The target is a PhoU domain-containing protein from Gemmatimonadota, possibly just one domain of it. The site is a helical surface of mostly hydrophobic side chains, with polar and charged ones among them. Every structure here is computed, and every binding outcome is inferred from those models rather than measured.

Target sequence: MVDLLATLQPMARDPRLLLEMARQARGMLSGALDAFVRGDGALGRDICRRDDSVDALNRSVFRILLTHMMENPHIIGAAMELFLVSRNLERVADLATNIAEDVVFVVEGKTIKHHAEG

The starting design, a 93-residue minibinder: EFEKLLKVARKLPKKFLKNGGGSKKSKEKLAKYMEKILDAFIKSLENGDEDDEEVFESLYEELSALVSEFAAESEDEDSEDYKEILEELEELA

The predicted pose of the binder on its target:
């Protein structure tokens, strides 16, 4: 991940976008697991709300990488690997959301319909 | 490959919570395992093409052992839920 970001860094000022996605996805999973251990429905709800941010970051990464690939075909291989990284980070966030929904469901005793899963 | 393992593993928190929440010790075991999968998944992304089959097999066996442990600790009806998850794991192998 770091090596791929370094490869694209001269071309885009937002390699930090993938780092931010990683930070948010990891924080979401850690928070969802904490909510699971503690039975904290309020934390679970908070995690579910954060998924929208990761989805938005994923869409931004997709557009940026697509634009760079169209402008410079030489980076297509590296850009595709970064896109796959972005997609996989979104899947981590989806996992965190699913765990959080289950915690909320058990704590509140009702079915929670939340965000579409990837 | 890790995605498939995560997909099966994500079912455990719901089943665990359905079984009365379990002990805090058991919840911590599951949480620790999920973080271990996440760490392996992120390392796989950092290594690019490296196929971590040894890591995947280790995580697969650890998950199977955890589910078996939870099934053994559960009452009859709840034990059946964990056995269904074990069957899904066998399909991944």
């Amino acid at each position: 991940m770091v090596d791929l970001l370094a490869t694209l860094q001269p071309m885009a000022r937002d390699p930090r976008l993938l780092l931010e996605m990683a930070r948010q996805a990891r924080g979401m999973l850690s928070g969802a697991l904490d909510a699971f251990v503690r039975g904290d429905g309020a934390l679970g709800r908070d995690i579910c709300r954060r998924d929208d941010s990761v989805d938005a970051l994923n869409r931004s990464v997709f557009r940026i990488l697509l634009t760079h690939m169209m402008e410079n075909p030489h980076i297509i291989g590296a850009a595709m690997e970064l896109f796959l990284v972005s997609r996989n980070l979104e899947r981590v966030a989806d996992l965190a959301t699913n765990i959080a929904e289950d915690v909320v469901f058990v704590v509140e005793g009702k079915t929670i319909k939340h965000h579409a899963e990837g | 490959e890790f995605e498939k393992l995560l997909k099966v593993a994500r079912k455990l928190p719901k089943k665990f919570l359905k079984n009365g929440g379990g002990s805090k010790k058991s919840k911590e075991k599951l949480a620790k395992y999920m973080e271990k999968i996440l760490d392996a998944f992120i390392k796989s992304l950092e290594n690019g093409d490296e196929d971590d089959e040894e890591v995947f097999e280790s995580l697969y066996e650890e998950l199977s052992a955890l589910v078996s442990e939870f099934a053994a600790e559960s009452e009859d009806e709840d034990s059946e839920d964990y056995k269904e998850i074990l069957e899904e794991l066998e399909e991944l192998a």

The binder's first helix lies along target Arg91, Leu95, Ile99 and Asp102, and its second runs from target Val37 past Leu33 and Arg26 to Val85. Both touch target Phe36. Each trial makes replacements in the best design so far, which I call the template.

Trial 1 makes R10N, L17Q and K27T, and predicted affinity is maintained. The binder adopts a different pose. Its Asn10 hydrogen-bonds to target Asn88, while Gln17 gives up leucine's hydrophobic patch around target Phe36 to hydrogen-bond with target Asn98. Thr27 keeps target Phe36 but loses Val37. The new polar contacts may offset the lost packing, and the template stays.

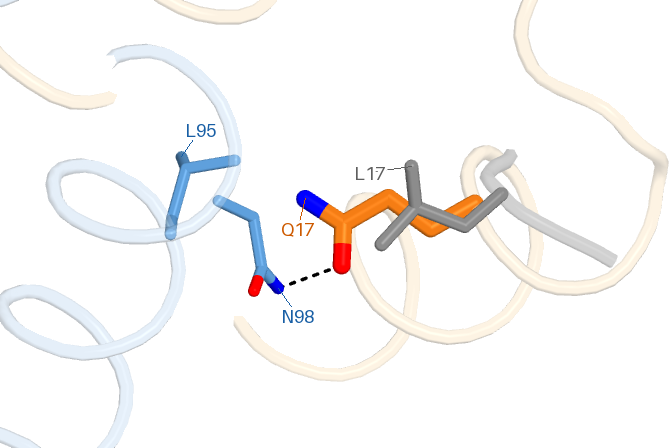
L17Q near target Leu95 and Asn98, with the old binder laid onto the new pose; in close-ups the old side chain is gray, the new one orange and target residues blue. Dashes in these pictures mark polar contacts in a single prediction; the text follows the consensus of the predictions, so the two can differ.

In trial 2, K27L with M34R appears to compromise predicted binding severely. In the template, binder Lys27 rests on target Phe36 and Val37, and Met34 on target Leu33. The variant has no reliable pose to inspect. I suspect the cost of putting arginine's charge against a hydrophobic surface, though the two replacements cannot be separated. Both are dropped.

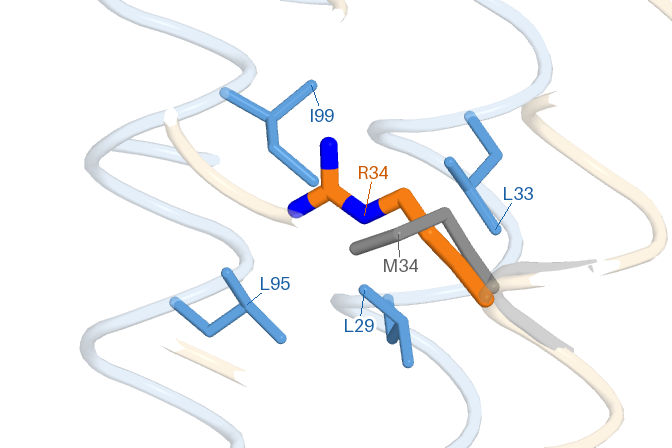
M34R among target Leu29, Leu33, Leu95 and Ile99, with the variant laid onto the earlier pose.

Following K14R, F16M and F41Y in trial 3, the target is expected to be bound better than by the template. Binder Arg14 adds a salt bridge to target Asp102, which lysine only rested against. Met16 takes over the contact with target Phe36, and Tyr41 stays on target Val92 while leaving Asn88. The charge pair is a plausible contributor, but none of the three is tested alone. All are carried forward.

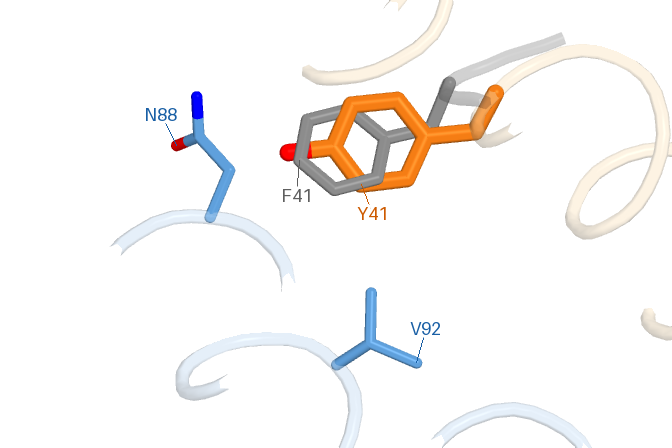
F41Y beside target Asn88 and Val92.

Trial 4 sets E3N and L17W against the template, and the prediction is far worse. The replacements remove binder Glu3's salt bridge with target Arg91 and put a bulky indole where Leu17 fits against target Phe36, Asp102, Val103 and Val106. No trustworthy pose emerges, so crowding by tryptophan is only a guess. The template is unchanged.

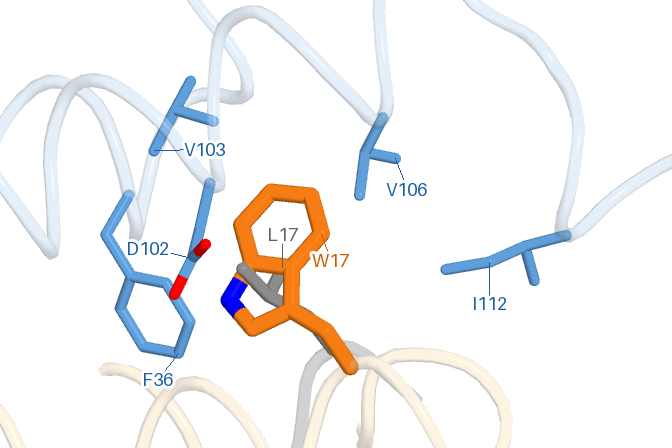
L17W with target Phe36, Asp102, Val103, Val106 and Ile112.

Trial 5 brings E3F, P13I and E46V, and the variant's computed affinity increases. Binder Phe3 swaps the salt bridge for packing against target Arg91 and Val92, so that charge pair is dispensable. Ile13 covers target Phe36 and Ile99 as proline did, and should suit a helix better. Val46 contacts target Leu4, where glutamate met Met1.

Binder Arg10 also gains target Asn98 and Ile99, and takes over the salt bridge to Asp102 from Arg14. Added hydrophobic contact and a better seated first helix could both help. This becomes the template.

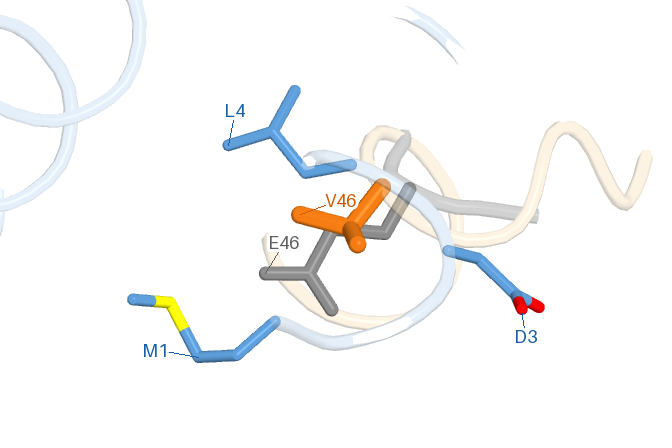
E46V near target Met1, Asp3 and Leu4.

In trial 6, R14H with K27Y appears neutral in the model. Binder His14 adds a hydrogen bond to target Asp102, and Tyr27 lies on target Phe36 and Val37 just as lysine does. Elsewhere, binder Phe3 gains target Leu95 while Met16 loses Phe36. The ring seems to offer little beyond lysine's long carbon chain, and neither replacement is kept.

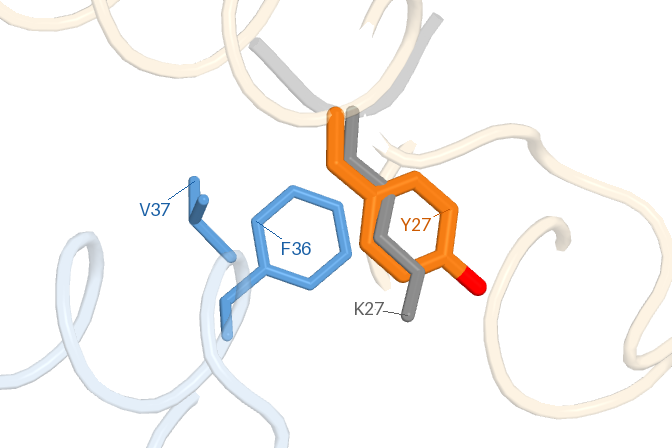
K27Y against target Phe36 and Val37.

With L38G and V46I in trial 7, the target is predicted to be bound better than by the template. Binder Leu38 lies against target Arg26 and Leu29, whereas glycine only grazes Leu29. Ile46 meets target Ala22 in place of Leu4. Binder Ile42 gains target Leu89, and Phe3 gains Leu95 as Leu6 loses it.

Glycine usually destabilizes a helix, but removing a side chain may let this one settle closer. The larger Ile46 could equally be responsible. Both enter the template.

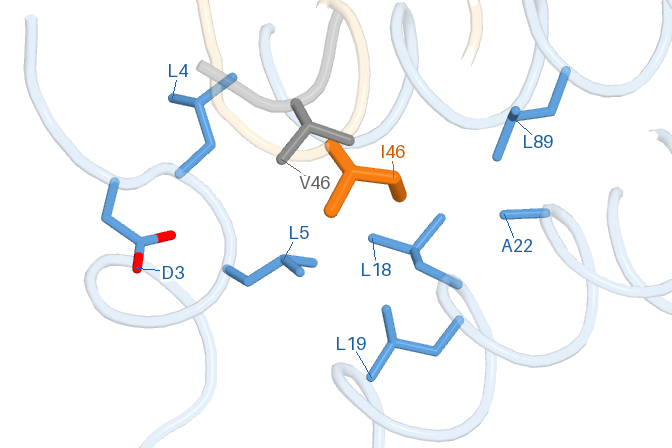
V46I among target Asp3, Leu4, Leu5, Leu18, Leu19, Ala22 and Leu89.

Trial 8 compares L30I, K32S and E35K with the template, and they are computed to be about equivalent. Binder Ile30 keeps leucine's contact with target Phe36, and position 32 has no lasting contact either way. Lys35 trades glutamate's hydrogen bond to target Ser30 for a salt bridge with target Asp34, still lying on Ser30 and Leu33. That looks like an even exchange, and none is adopted.

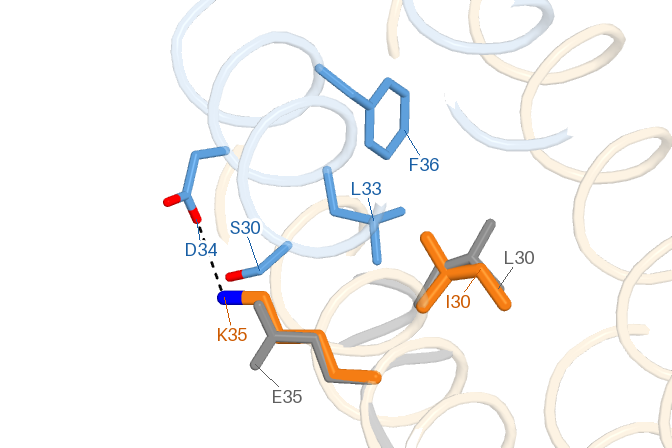
E35K and L30I with target Ser30, Leu33, Asp34 and Phe36.

Trial 9 introduces Y41H and I42D, and predicted affinity decreases. Binder His41 only brushes target Asn88 and Val92, where tyrosine sits firmly on Val92. Asp42 forms a salt bridge with target Arg26 but gives up isoleucine's contacts with Ala22 and Leu89, and binder Ile46 also leaves Ala22. A charge pair apparently cannot repay the lost hydrophobic packing, so the template stands.

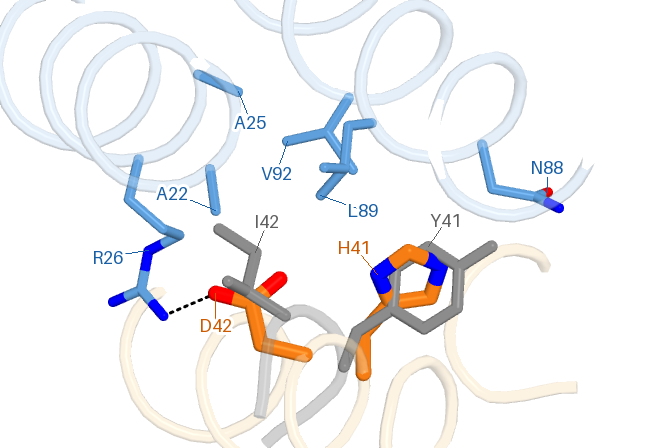
I42D and Y41H near target Ala22, Ala25, Arg26, Asn88, Leu89 and Val92.

In trial 10, F3M, R10Y and E35R appear to leave modelled binding unchanged. Binder Met3 holds target Arg91 and Val92 but not Leu95, which binder Leu6 and Met34 pick up. Tyr10 preserves arginine's packing and reaches target Asp102 with a hydrogen bond in place of the salt bridge. Arg35 pairs with target Asp34, while binder Lys7 comes close to the similarly charged target Arg91. Gains and losses may cancel, and nothing is carried forward.

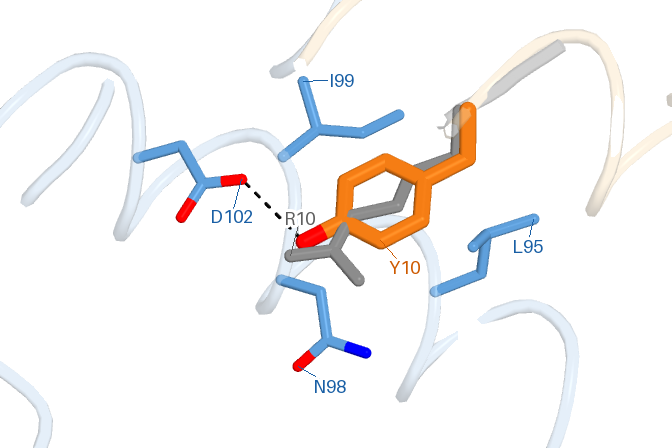
R10Y with target Leu95, Asn98, Ile99 and Asp102.

After Y41E, L45N and D49Q in trial 11, the target is expected to be bound worse than by the template. Binder Glu41 hardly reaches target Val92. Asn45 hydrogen-bonds to target Asn88 but loses leucine's contact with Leu89, and binder Met34 loses target Ile99. Loop position 49 has no stable contact before or after. As in trial 9, polar side chains seem a poor match for this patch, and they are discarded.

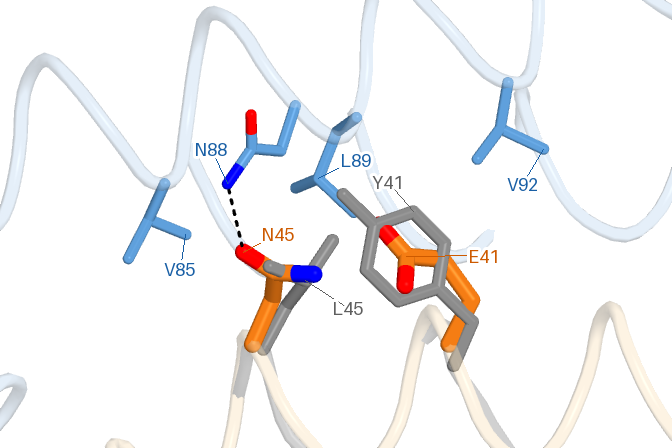
L45N and Y41E near target Val85, Asn88, Leu89 and Val92.

Trial 12 puts L6I, L17F and E28F up against the template, and the computed result is worse. Binder Ile6 gains a firmer contact with target Leu95 and Phe17 adds target Val106, but Phe28 mostly loses glutamate's contact with target Val37. Binder Phe3 also leaves target Val92 and Leu95, and Arg10 leaves Ile99. The first helix may be displaced, though the contacts do not single out a cause. The template is retained.

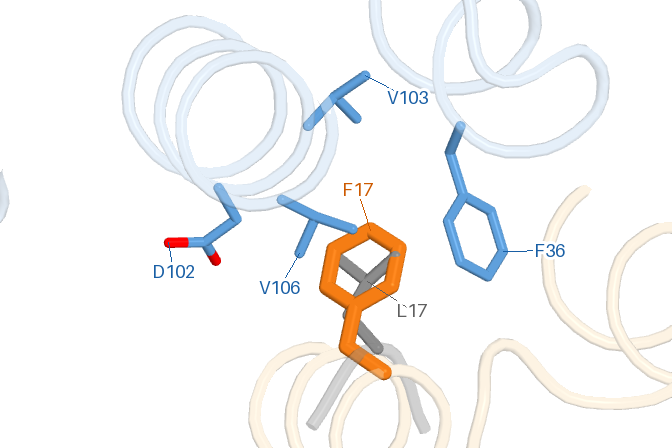
L17F against target Phe36, Asp102, Val103 and Val106.

Trial 13 makes L45V and I46V, and predicted affinity holds steady. Binder Val45 keeps target Asn88 and Leu89 and adds Val85. Val46 moves from target Ala22 to Leu89, and binder Ile42 gains target Val92. Smaller side chains seem acceptable here while they stay hydrophobic, which also argues against crediting Ile46 alone for trial 7. The template stays.

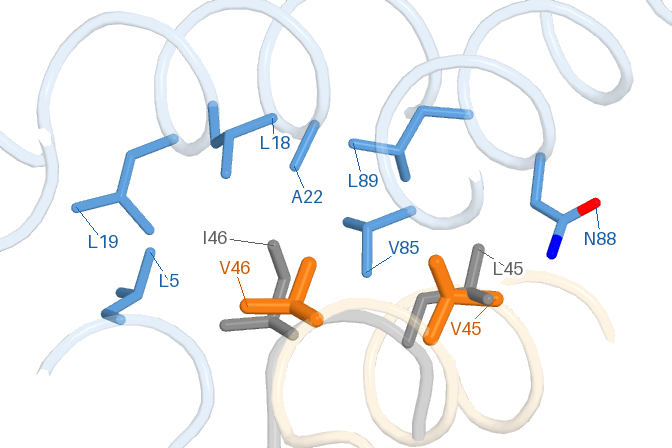
I46V and L45V among target Leu5, Leu18, Leu19, Ala22, Val85, Asn88 and Leu89.

In trial 14, L6P, M16L and Y41W appear neutral for predicted binding. Binder Pro6, like leucine, only skims target Leu95, and Leu16 keeps target Phe36. Trp41 covers target Arg91 as well as Val92. Binder Phe3 and Arg10 lose the same contacts as in trial 12, so those losses alone cannot explain that decline. The larger ring may compensate here, but none of the replacements is kept.

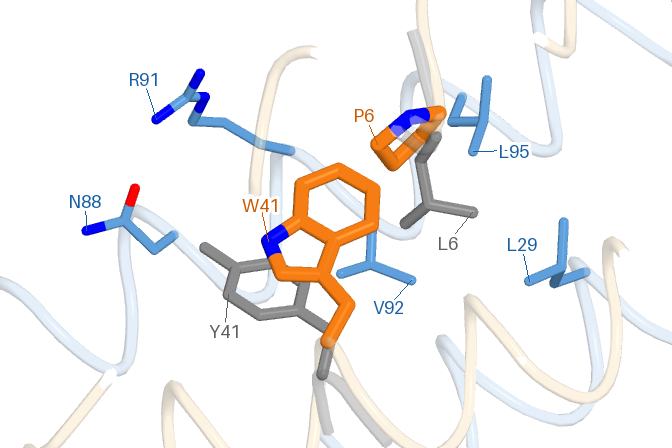
Y41W and L6P with target Leu29, Asn88, Arg91, Val92 and Leu95.

Following L6A, A31D and Y41F in trial 15, the target is modelled as bound worse than by the template. Binder Ala6 remains marginal, and Phe41 contacts target Asn88 and Val92. Asp31 leaves target Leu33, where alanine sits, for Val37. Binder Phe3, Glu28 and Met34 lose target Val92, Val37 and Ile99, respectively. A carboxylate beside hydrophobic residues is my main suspect, although losing tyrosine's hydroxyl could matter too. All three are dropped.

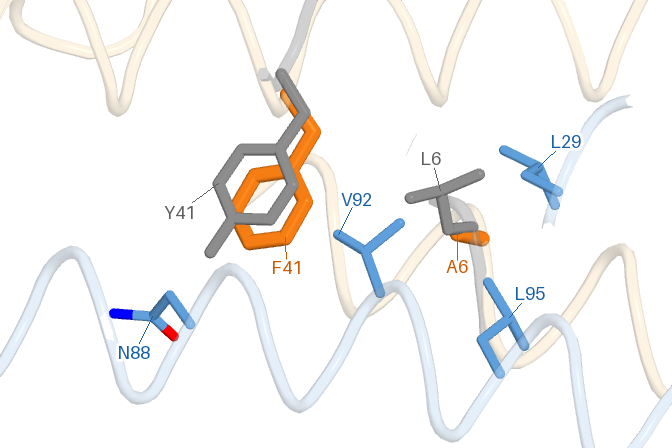
Y41F and L6A near target Leu29, Asn88, Val92 and Leu95.

Trial 16 compares L17H, K27R and E35M with the template, and the prediction is about the same. Binder His17 keeps leucine's contacts and adds target Val106, while Arg27 adds hydrogen bonds to the target backbone at Phe36 and Val37. Met35 loses the hydrogen bond to target Ser30 but spreads onto Arg26 and Leu29. Binder Leu6 gains target Leu95 and Met34 loses Ile99. The contacts do not explain why these additions bring no benefit, and the template stays.

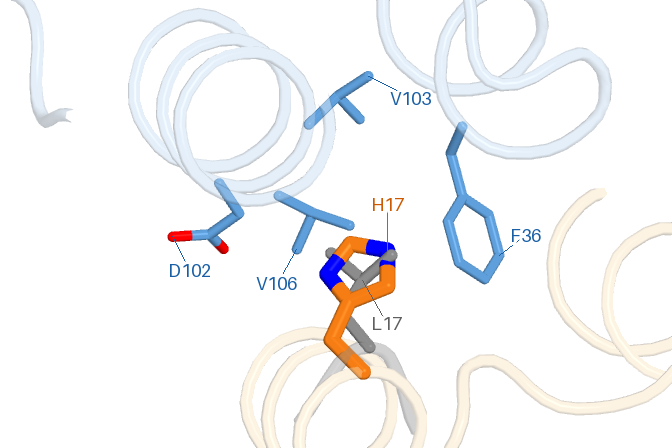
L17H against target Phe36, Asp102, Val103 and Val106.

The best design overall comes from trial 7. It carries E3F, P13I, K14R, F16M, L38G, F41Y and E46I relative to the start, and is predicted to bind far better, with a confidently modelled interface.

Its sequence: EFFKLLKVARKLIRKMLKNGGGSKKSKEKLAKYMEKIGDAYIKSLINGDEDDEEVFESLYEELSALVSEFAAESEDEDSEDYKEILEELEELA

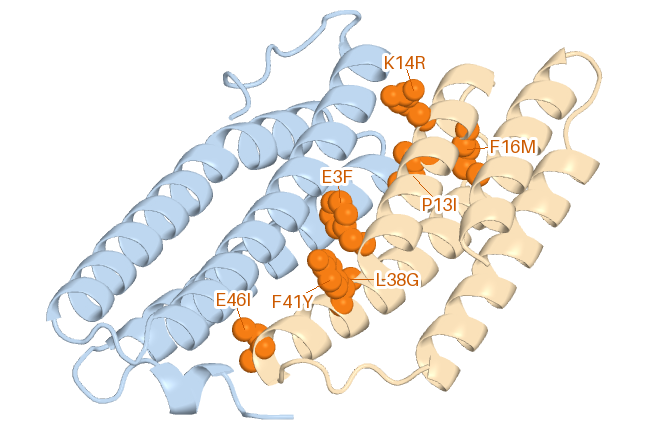
The whole final complex, with the target pale blue, the binder pale orange and side chains that differ from the start as orange spheres.

For this target, the predictions favor broad hydrophobic coverage from both helices. On the first, that means a large nonpolar residue at binder position 3 against target Arg91 and Val92, and aliphatic residues at 13, 16 and 17 around target Phe36, although 17 also tolerates histidine. Arginine or tyrosine at 10 can lie across target Leu95 and Ile99 and reach Asp102.

On the second helix, they favor alanine at 31 and methionine at 34 against target Leu33, and glycine at 38 in combination with its hydrophobic neighbors. Position 41 suits tyrosine or tryptophan over target Val92, and 42, 45 and 46 suit aliphatic residues around target Ala22 and Leu89. Positions 27 and 35 accept varied chemistry.

What to avoid is less certain, because every replacement comes with others. The predictions disfavor variants with charge at 31, 34, 41 or 42, small polar residues at 41 or 45, or phenylalanine or tryptophan at 17. Above all, they argue against giving up hydrophobic packing around target Leu89 and Val92 for a new salt bridge or hydrogen bond.